Redesign of a nanobody against a bacterial 4,5-dioxygenase

The target was a bacterial 4,5-dioxygenase: MKENSIITGFHAHVYYDTETRETAARIREGLGAIFEVKFGRWHDQPIGPHPQAMYQIAFSTNQFTQVVPWLMLNREGLDILVHPETGDDVTDHTAHSLWLGNKLNLNIDFLQRIKPNAS

The starting binder was a nanobody: EVQLLESGGGEVQPGGSLRLSCAASGFTFSENIMSWYRQAPGKQREWVSTITEDGSTQYAESVKGRFTISRDNAKNTLYLQMSSLRAEDTAVYYCARLYIEEDDGVPEYGEVWGQGTLVTVKP

Predicted structure:
Amino acid sequence: MKENSIITGFHAHVYYDTETRETAARIREGLGAIFEVKFGRWHDQPIGPHPQAMYQIAFSTNQFTQVVPWLMLNREGLDILVHPETGDDVTDHTAHSLWLGNKLNLNIDFLQRIKPNAS
Amino acid sequence: EVQLLESGGGEVQPGGSLRLSCAASGFTFSENIMSWYRQAPGKQREWVSTITEDGSTQYAESVKGRFTISRDNAKNTLYLQMSSLRAEDTAVYYCARLYIEEDDGVPEYGEVWGQGTLVTVKP
Repeated sequence: MKENSIITGFHAHVYYDTETRETAARIREGLGAIFEVKFGRWHDQPIGPHPQAMYQIAFSTNQFTQVVPWLMLNREGLDILVHPETGDDVTDHTAHSLWLGNKLNLNIDFLQRIKPNAS
Repeated sequence: EVQLLESGGGEVQPGGSLRLSCAASGFTFSENIMSWYRQAPGKQREWVSTITEDGSTQYAESVKGRFTISRDNAKNTLYLQMSSLRAEDTAVYYCARLYIEEDDGVPEYGEVWGQGTLVTVKP
């Protein structure tokens, strides 16, 4: 049994394409107006394990019960990956993941290759 | 400044072969994970292959057994040997340096892309 205390934070990844980038911008602006979270860069090209464009949102464990329901209600049909940070990036993106909308096919082999430099 | 310059693209018949090169400068090439991506007309860019600093390789399922990624650290050059080419391999091929950086304490991907080289497999 793993304890929740190994979770140091959460990431959400908001996926979009050329036609839905404006929708992703509304989600980003709306969430940021309510919550103090950390937004990553816009990645308009697929990068790393991600099969399409996305940006990430980093938030703390005490924000989970507010941020995730807000995303559930306000994602406007976009797919969103939510995962914890435990130090095990592969498992966090697979067994530990939570998908809002459709589950996308992540490049897990990529995660296994580039994960290790936590230092 | 970091630069990646691809070359070696061209037209080829189905079943043919091409070797792509990517000349790298502006960073310590031997210490970096390097990748190839491709983008077919009207499609999103997709991952093709990655080679780690220690030489370990991974390939997208669609190219396994046909493509070979390699690196020459003395020449700061990344290669992609493509064989048994098919029409669906037609794309602009991009060399990529992908790394992890921290942005205000949050891990984030950093990326540098080349300008791309076109590979056309004739019908």

The site combined charged and polar target residues, including Lys38, Arg41, His43, Gln56 and Arg113, with the hydrophobic Ile47, Phe110 and Ile114. Numbering is sequential along each chain and follows no antibody scheme. All structures and outcomes were computed, not measured. Each variant was made from the best design so far, called the parent.

The first variant was Glu111Phe in CDR3, replacing a glutamate that formed a salt bridge with target Arg41, hydrogen-bonded to His43 and lay against Ile47. Grafting it onto the parent loosened the predicted grip. The binder could not be placed reliably, so the lost polar contacts were only a possible cause.

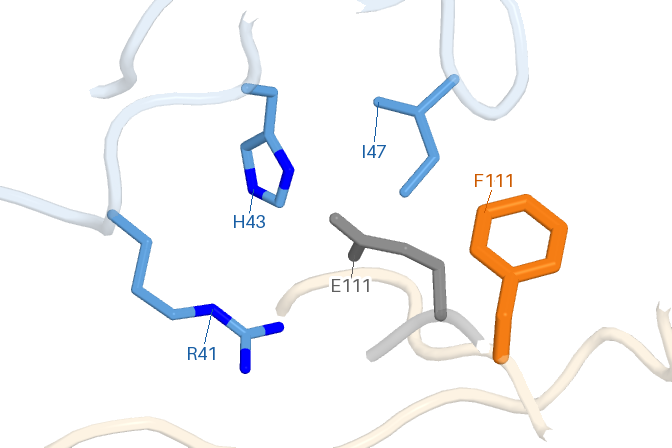
Glu111Phe, with the old side chain gray, the new one orange, and target Arg41, His43 and Ile47 blue. These views use one predicted model apiece and draw its polar contacts as dashes; the discussion ignores those that don't recur across predictions.

Glu53Arg in CDR2 was combined with Val106Leu and Pro107Lys in CDR3. Glu53 had no stable contact, Val106 touched target Lys38 and Ala58, and the Pro107 backbone hydrogen-bonded to target Gln56. Carrying these substitutions, the binder was predicted to bind better, and it became the parent. Leu106 added packing against target Phe39, Gly40 and Gln56. Lys107 kept the backbone bond, touched target His11 and formed salt bridges with Glu85 and Asp89, while binder Arg53 only grazed target Ser119. Fuller packing and complementary charge were plausible reasons, but the binder also shifted, and no substitution was tested alone.

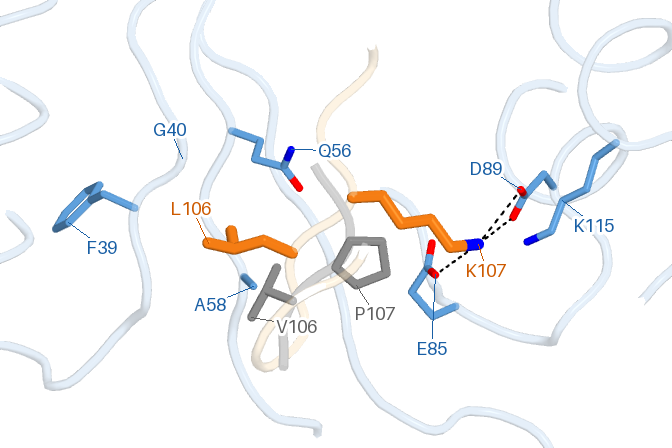
Val106Leu and Pro107Lys with target Phe39, Gly40, Gln56, Ala58, Glu85 and Asp89.

Gln58Glu, Glu108Gln and Glu111Ile came next. Gln58 had brushed target Arg113 and Pro116, and Glu111 now touched only target Ile47. Glu108 lay against target Gly40 and Arg41, hydrogen-bonding to His43 and the Arg41 backbone. Versus the parent, this variant was predicted to bind far worse. The binder moved, Gln108 lost the bond to target His43, and Glu58 sat near target Asp109, while Ile111 kept the existing packing. Repulsion between the acids and the missing hydrogen bond may both have contributed.

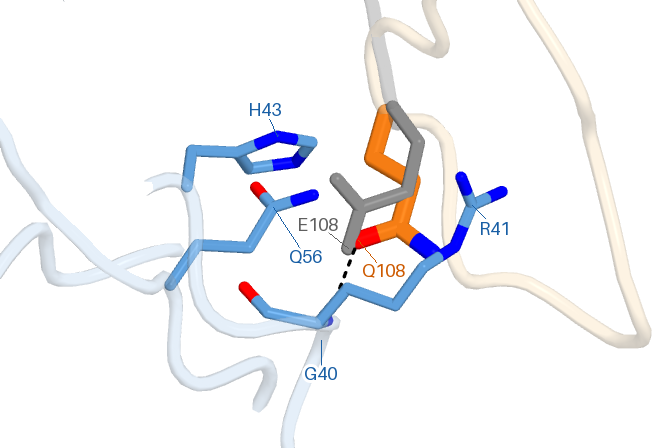
Glu108Gln with target Gly40, Arg41, His43 and Gln56.

Glu102Asp and Leu106Met changed a CDR3 residue with no lasting contact and the leucine nestled among target Lys38, Phe39, Gly40, Gln56 and Ala58. The pair probably impaired binding, according to the prediction. Asp102 found no partner and Met106 touched the same residues as leucine, but neighboring binder residues 104, 107 and 108 each lost some packing. The more flexible methionine may have supported the loop less well, though its effect was not isolated.

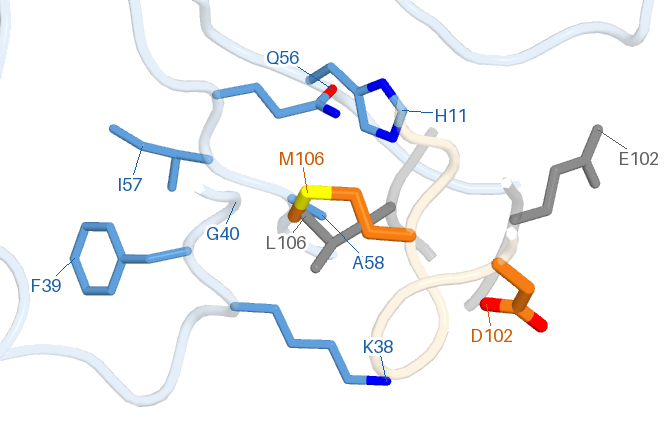
Leu106Met and Glu102Asp with target His11, Lys38, Phe39, Gly40, Gln56 and Ala58.

Glu102Lys reversed the charge of that same unengaged glutamate. Adding it to the parent left the modelled grip about the same, and it was not kept. Lysine also made no steady contact, suggesting that charge mattered little here.

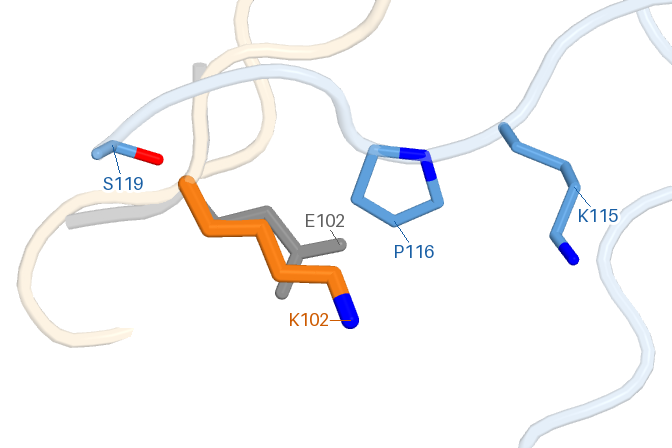
Glu102Lys with target Lys115, Pro116 and Ser119.

Gln58Asn and Glu101Asp shortened the CDR2 glutamine that grazed target Arg113 and Pro116 and the CDR3 glutamate paired with target Arg41. With both, the binder was predicted to bind better and became the parent. Asn58 hydrogen-bonded to the backbone of target Arg113, and Asp101 kept the salt bridge. Binder Thr52 gained contact with target Ile114, and binder Ser56 with target Pro116 and Asn117, although some CDR3 contacts were lost. The pair may have helped by seating CDR2 more closely.

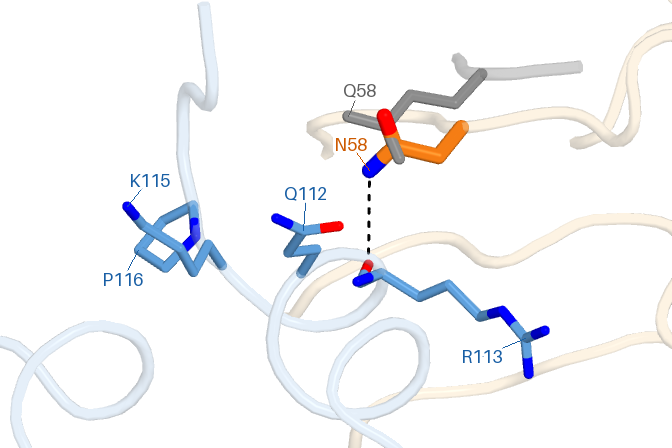
Gln58Asn with target Gln112, Arg113, Lys115 and Pro116.

Glu111Phe was then tried on this parent, in which the glutamate only skimmed target Ile47. Versus the parent, it bound better in the prediction and was carried forward. The ring packed against target Ile47 and Phe110, a hydrophobic surface suited to an aromatic side chain. In the starting design, the same substitution had removed a salt bridge and a hydrogen bond. Those were now already gone, so the packing probably came at little cost.

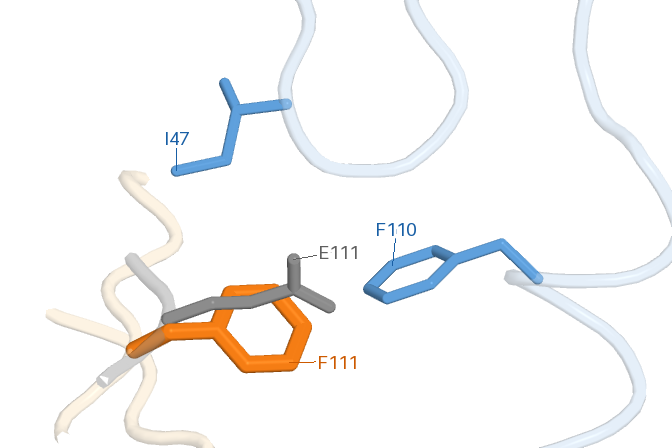
Glu111Phe with target Ile47 and Phe110.

Glu108Asp shortened the acid that rested on target Gly40 and Arg41 and bonded to His43 and the Arg41 backbone. It probably made no difference to computed binding, and the parent stayed. Aspartate preserved those hydrogen bonds and formed a salt bridge with target Arg41, so either acid appeared to suit this spot.

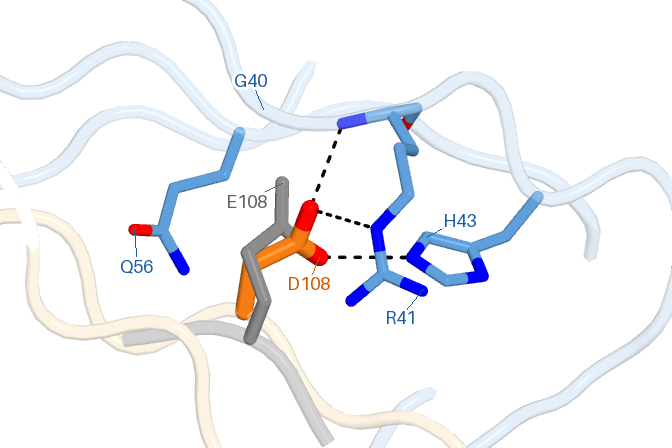
Glu108Asp with target Gly40, Arg41, His43 and Gln56.

Ile33Tyr and Glu108Leu replaced a CDR1 residue lying against target Ile114 and the glutamate bonded to target Arg41 and His43. Grafting them onto the parent greatly loosened the predicted grip. No reliable arrangement of the complex emerged. A leucine side chain cannot make the glutamate's hydrogen bonds, and tyrosine may have crowded the interface, but neither explanation could be checked.

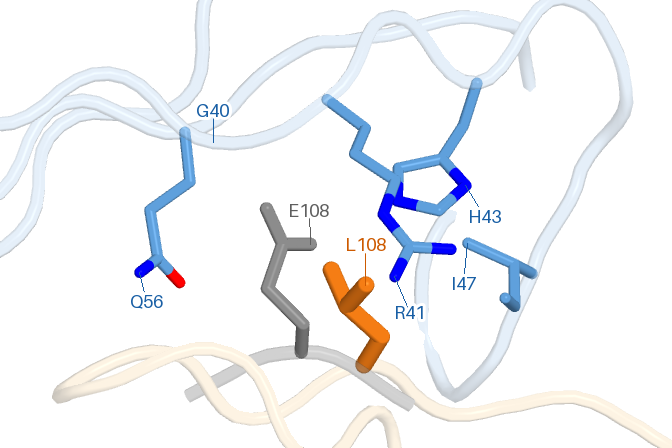
Glu108Leu with target Gly40, Arg41, His43, Ile47 and Gln56.

Asp104Gln, Gly105Tyr and Leu106Asn altered consecutive CDR3 positions. Asp104 had touched target Lys38, the Gly105 backbone had bonded to target His11, and Leu106 had covered the target patch around Phe39 and Ala58. Carrying all three, the binder was expected to bind far worse than the parent. Gln104 scarcely reached target Thr8, and Tyr105 lay against target Lys38, Phe59 and Ser60 without the backbone bond. Asn106 traded the leucine's packing for a hydrogen bond to target Gln56. The new contacts apparently did not repay the losses, though the blame could not be divided.

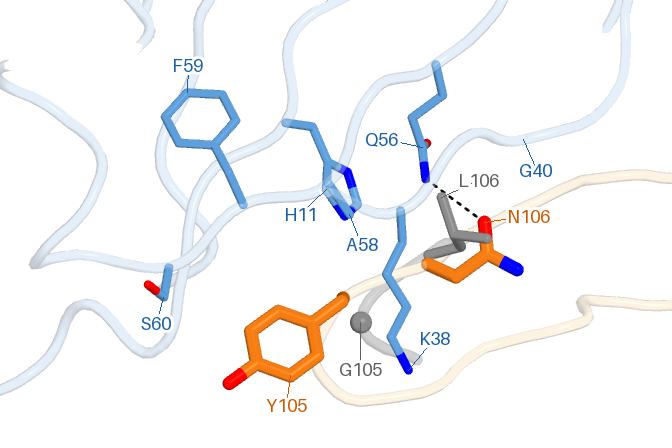
Leu106Asn and Gly105Tyr with target His11, Lys38, Gln56, Ala58, Phe59 and Ser60.

Leu106Tyr changed only the leucine on that patch. Versus the parent, it was predicted to bind far worse. Tyrosine still touched target Lys38 and Gly40 but lost Phe39, Gln56 and Ala58. Its long, rigid ring probably could not settle where leucine fitted.

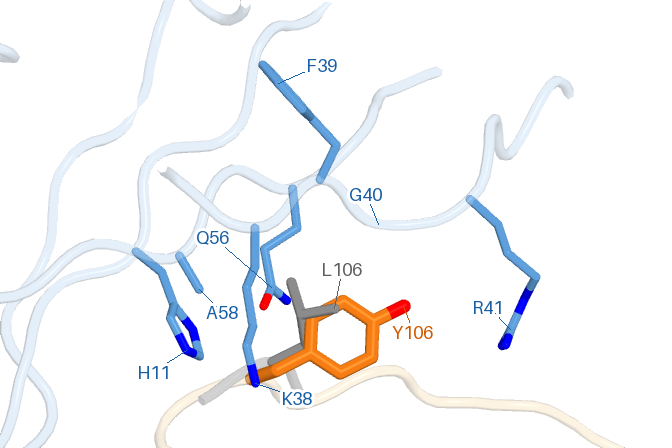
Leu106Tyr with target Lys38, Phe39, Gly40, Gln56 and Ala58.

Thr50Asp put an acid in place of a CDR2 threonine resting against target Arg113. It probably impaired binding, as modelled. Asp50 formed a salt bridge with that arginine, but binder Thr52, Asp54 and Asn58 lost their respective contacts with target Ile114, Pro116 and the Arg113 backbone. The new charge pair seemed to come at the expense of the wider CDR2 fit.

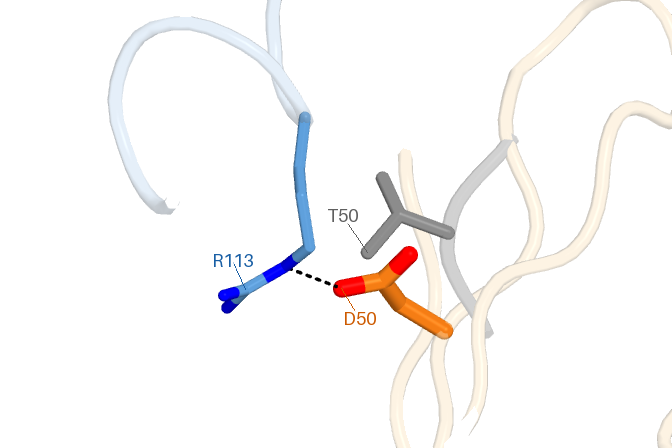
Thr50Asp with target Arg113.

Asp54Phe and Leu106Ile replaced the aspartate touching target Pro116 and the leucine on the target's Phe39 and Ala58 patch. Introducing them into the parent loosened the computed grip. Both new residues kept the old partners, so the contacts did not explain the result.

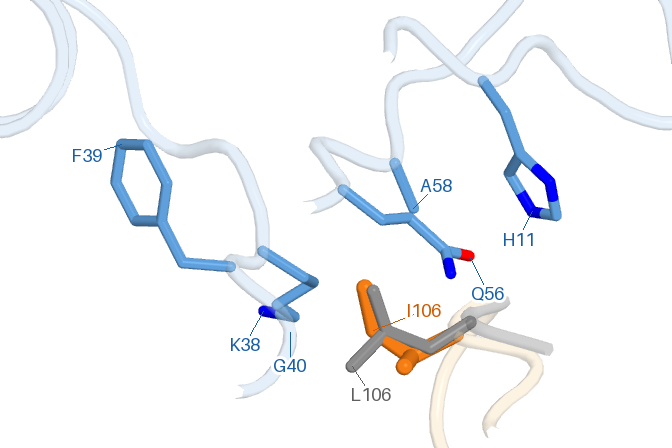
Leu106Ile with target Lys38, Phe39, Gly40, Gln56 and Ala58.

Thr52Gly removed the CDR2 side chain that leaned on target Ile114. Carrying it, the binder was predicted to bind far worse than the parent. Glycine made no stable contact. The lost packing probably mattered, and the added backbone freedom may also have made the loop harder to hold in place.

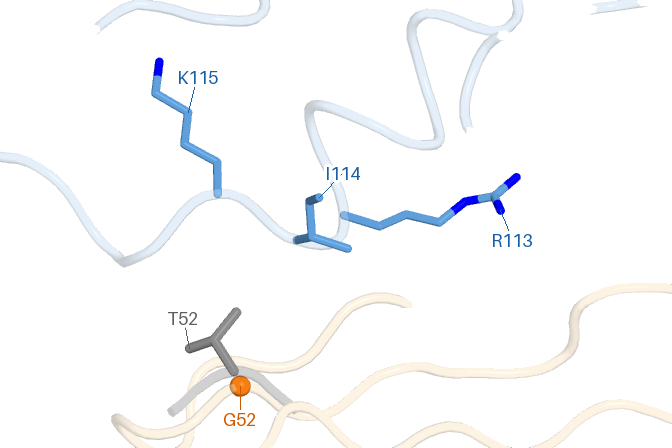
Thr52Gly with target Arg113, Ile114 and Lys115.

Tyr99Ile changed a CDR3 residue with no persistent target contact. Versus the parent, it was predicted to bind better, and it was kept. Isoleucine made no steady contact either, and binder Lys107 lost its salt bridge to target Glu85. The contacts did not account for the gain, although an effect on loop shape was possible.

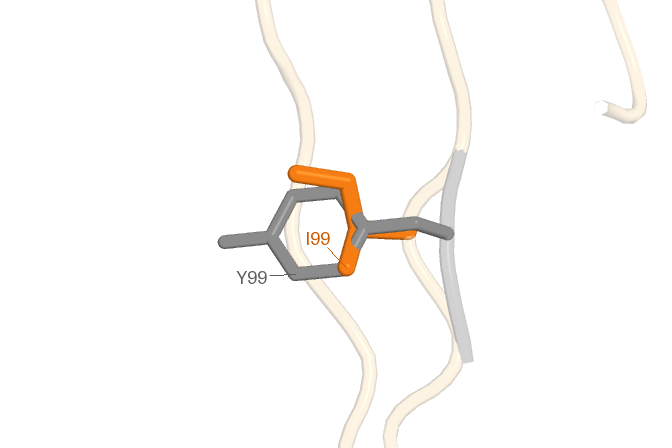
Tyr99Ile, with no target residue close enough to be drawn.

Ile100Val trimmed a CDR3 side chain that just reached target Ile114. It probably made no difference to predicted binding and was not adopted. Valine lost that marginal contact, which presumably had contributed little.

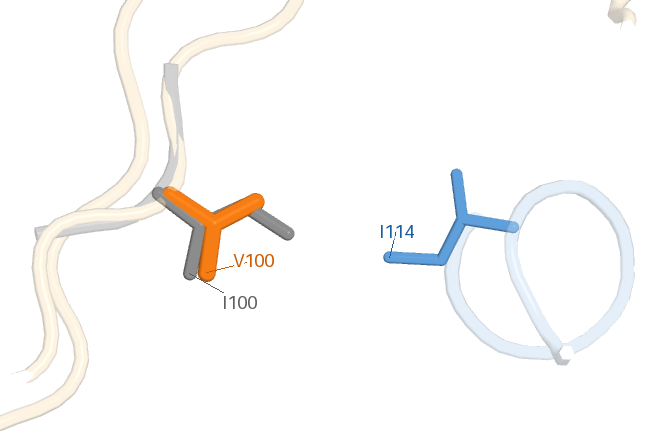
Ile100Val with target Ile114.

The best design carried Glu53Arg, Gln58Asn, Tyr99Ile, Glu101Asp, Val106Leu, Pro107Lys and Glu111Phe. It was predicted to bind far better than the starting nanobody, with a confidently modelled interface.

Its sequence was: EVQLLESGGGEVQPGGSLRLSCAASGFTFSENIMSWYRQAPGKQREWVSTITRDGSTNYAESVKGRFTISRDNAKNTLYLQMSSLRAEDTAVYYCARLIIDEDDGLKEYGFVWGQGTLVTVKP

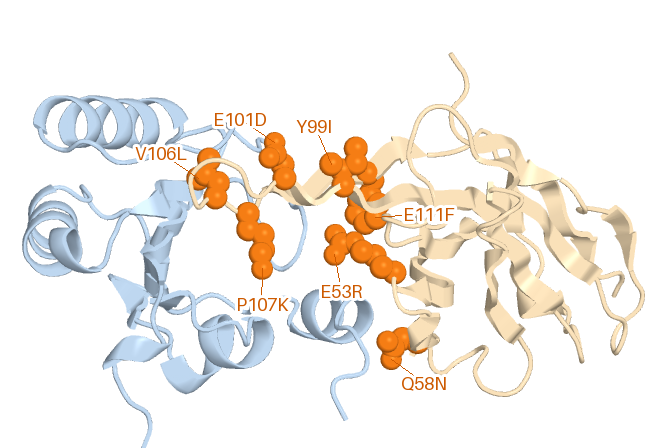
The whole final complex, with the target pale blue, the binder pale orange and the side chains that differ from the start as orange spheres.

The predictions favored a CDR3 with leucine at 106, fitted against target Lys38, Phe39, Gly40, Gln56 and Ala58, and either acid at 108, facing target Arg41 and His43. The favored loop also paired Asp101 with target Arg41 and Lys107 with target Asp89, though neither was tested alone. Binder Leu98, Tyr109 and Phe111 covered the hydrophobic surface around target Ile47, Phe110 and Ile114, with phenylalanine favored only after the glutamate at 111 had lost its polar partners. Binder Ile33 and Thr52 packed against target Ile114, while the small polar Ser56 and Asn58 bonded to the nearby target backbone. Away from direct contact, isoleucine was preferred to tyrosine at 99, and Val100 and Lys102 were tolerated.

The predictions argued against tyrosine at binder position 106, glycine at 52 and aspartate at 50. They also disfavored combinations containing methionine, isoleucine or asparagine at 106, an uncharged residue at 108, or glutamate at 58 near target Asp109, although those substitutions were never isolated.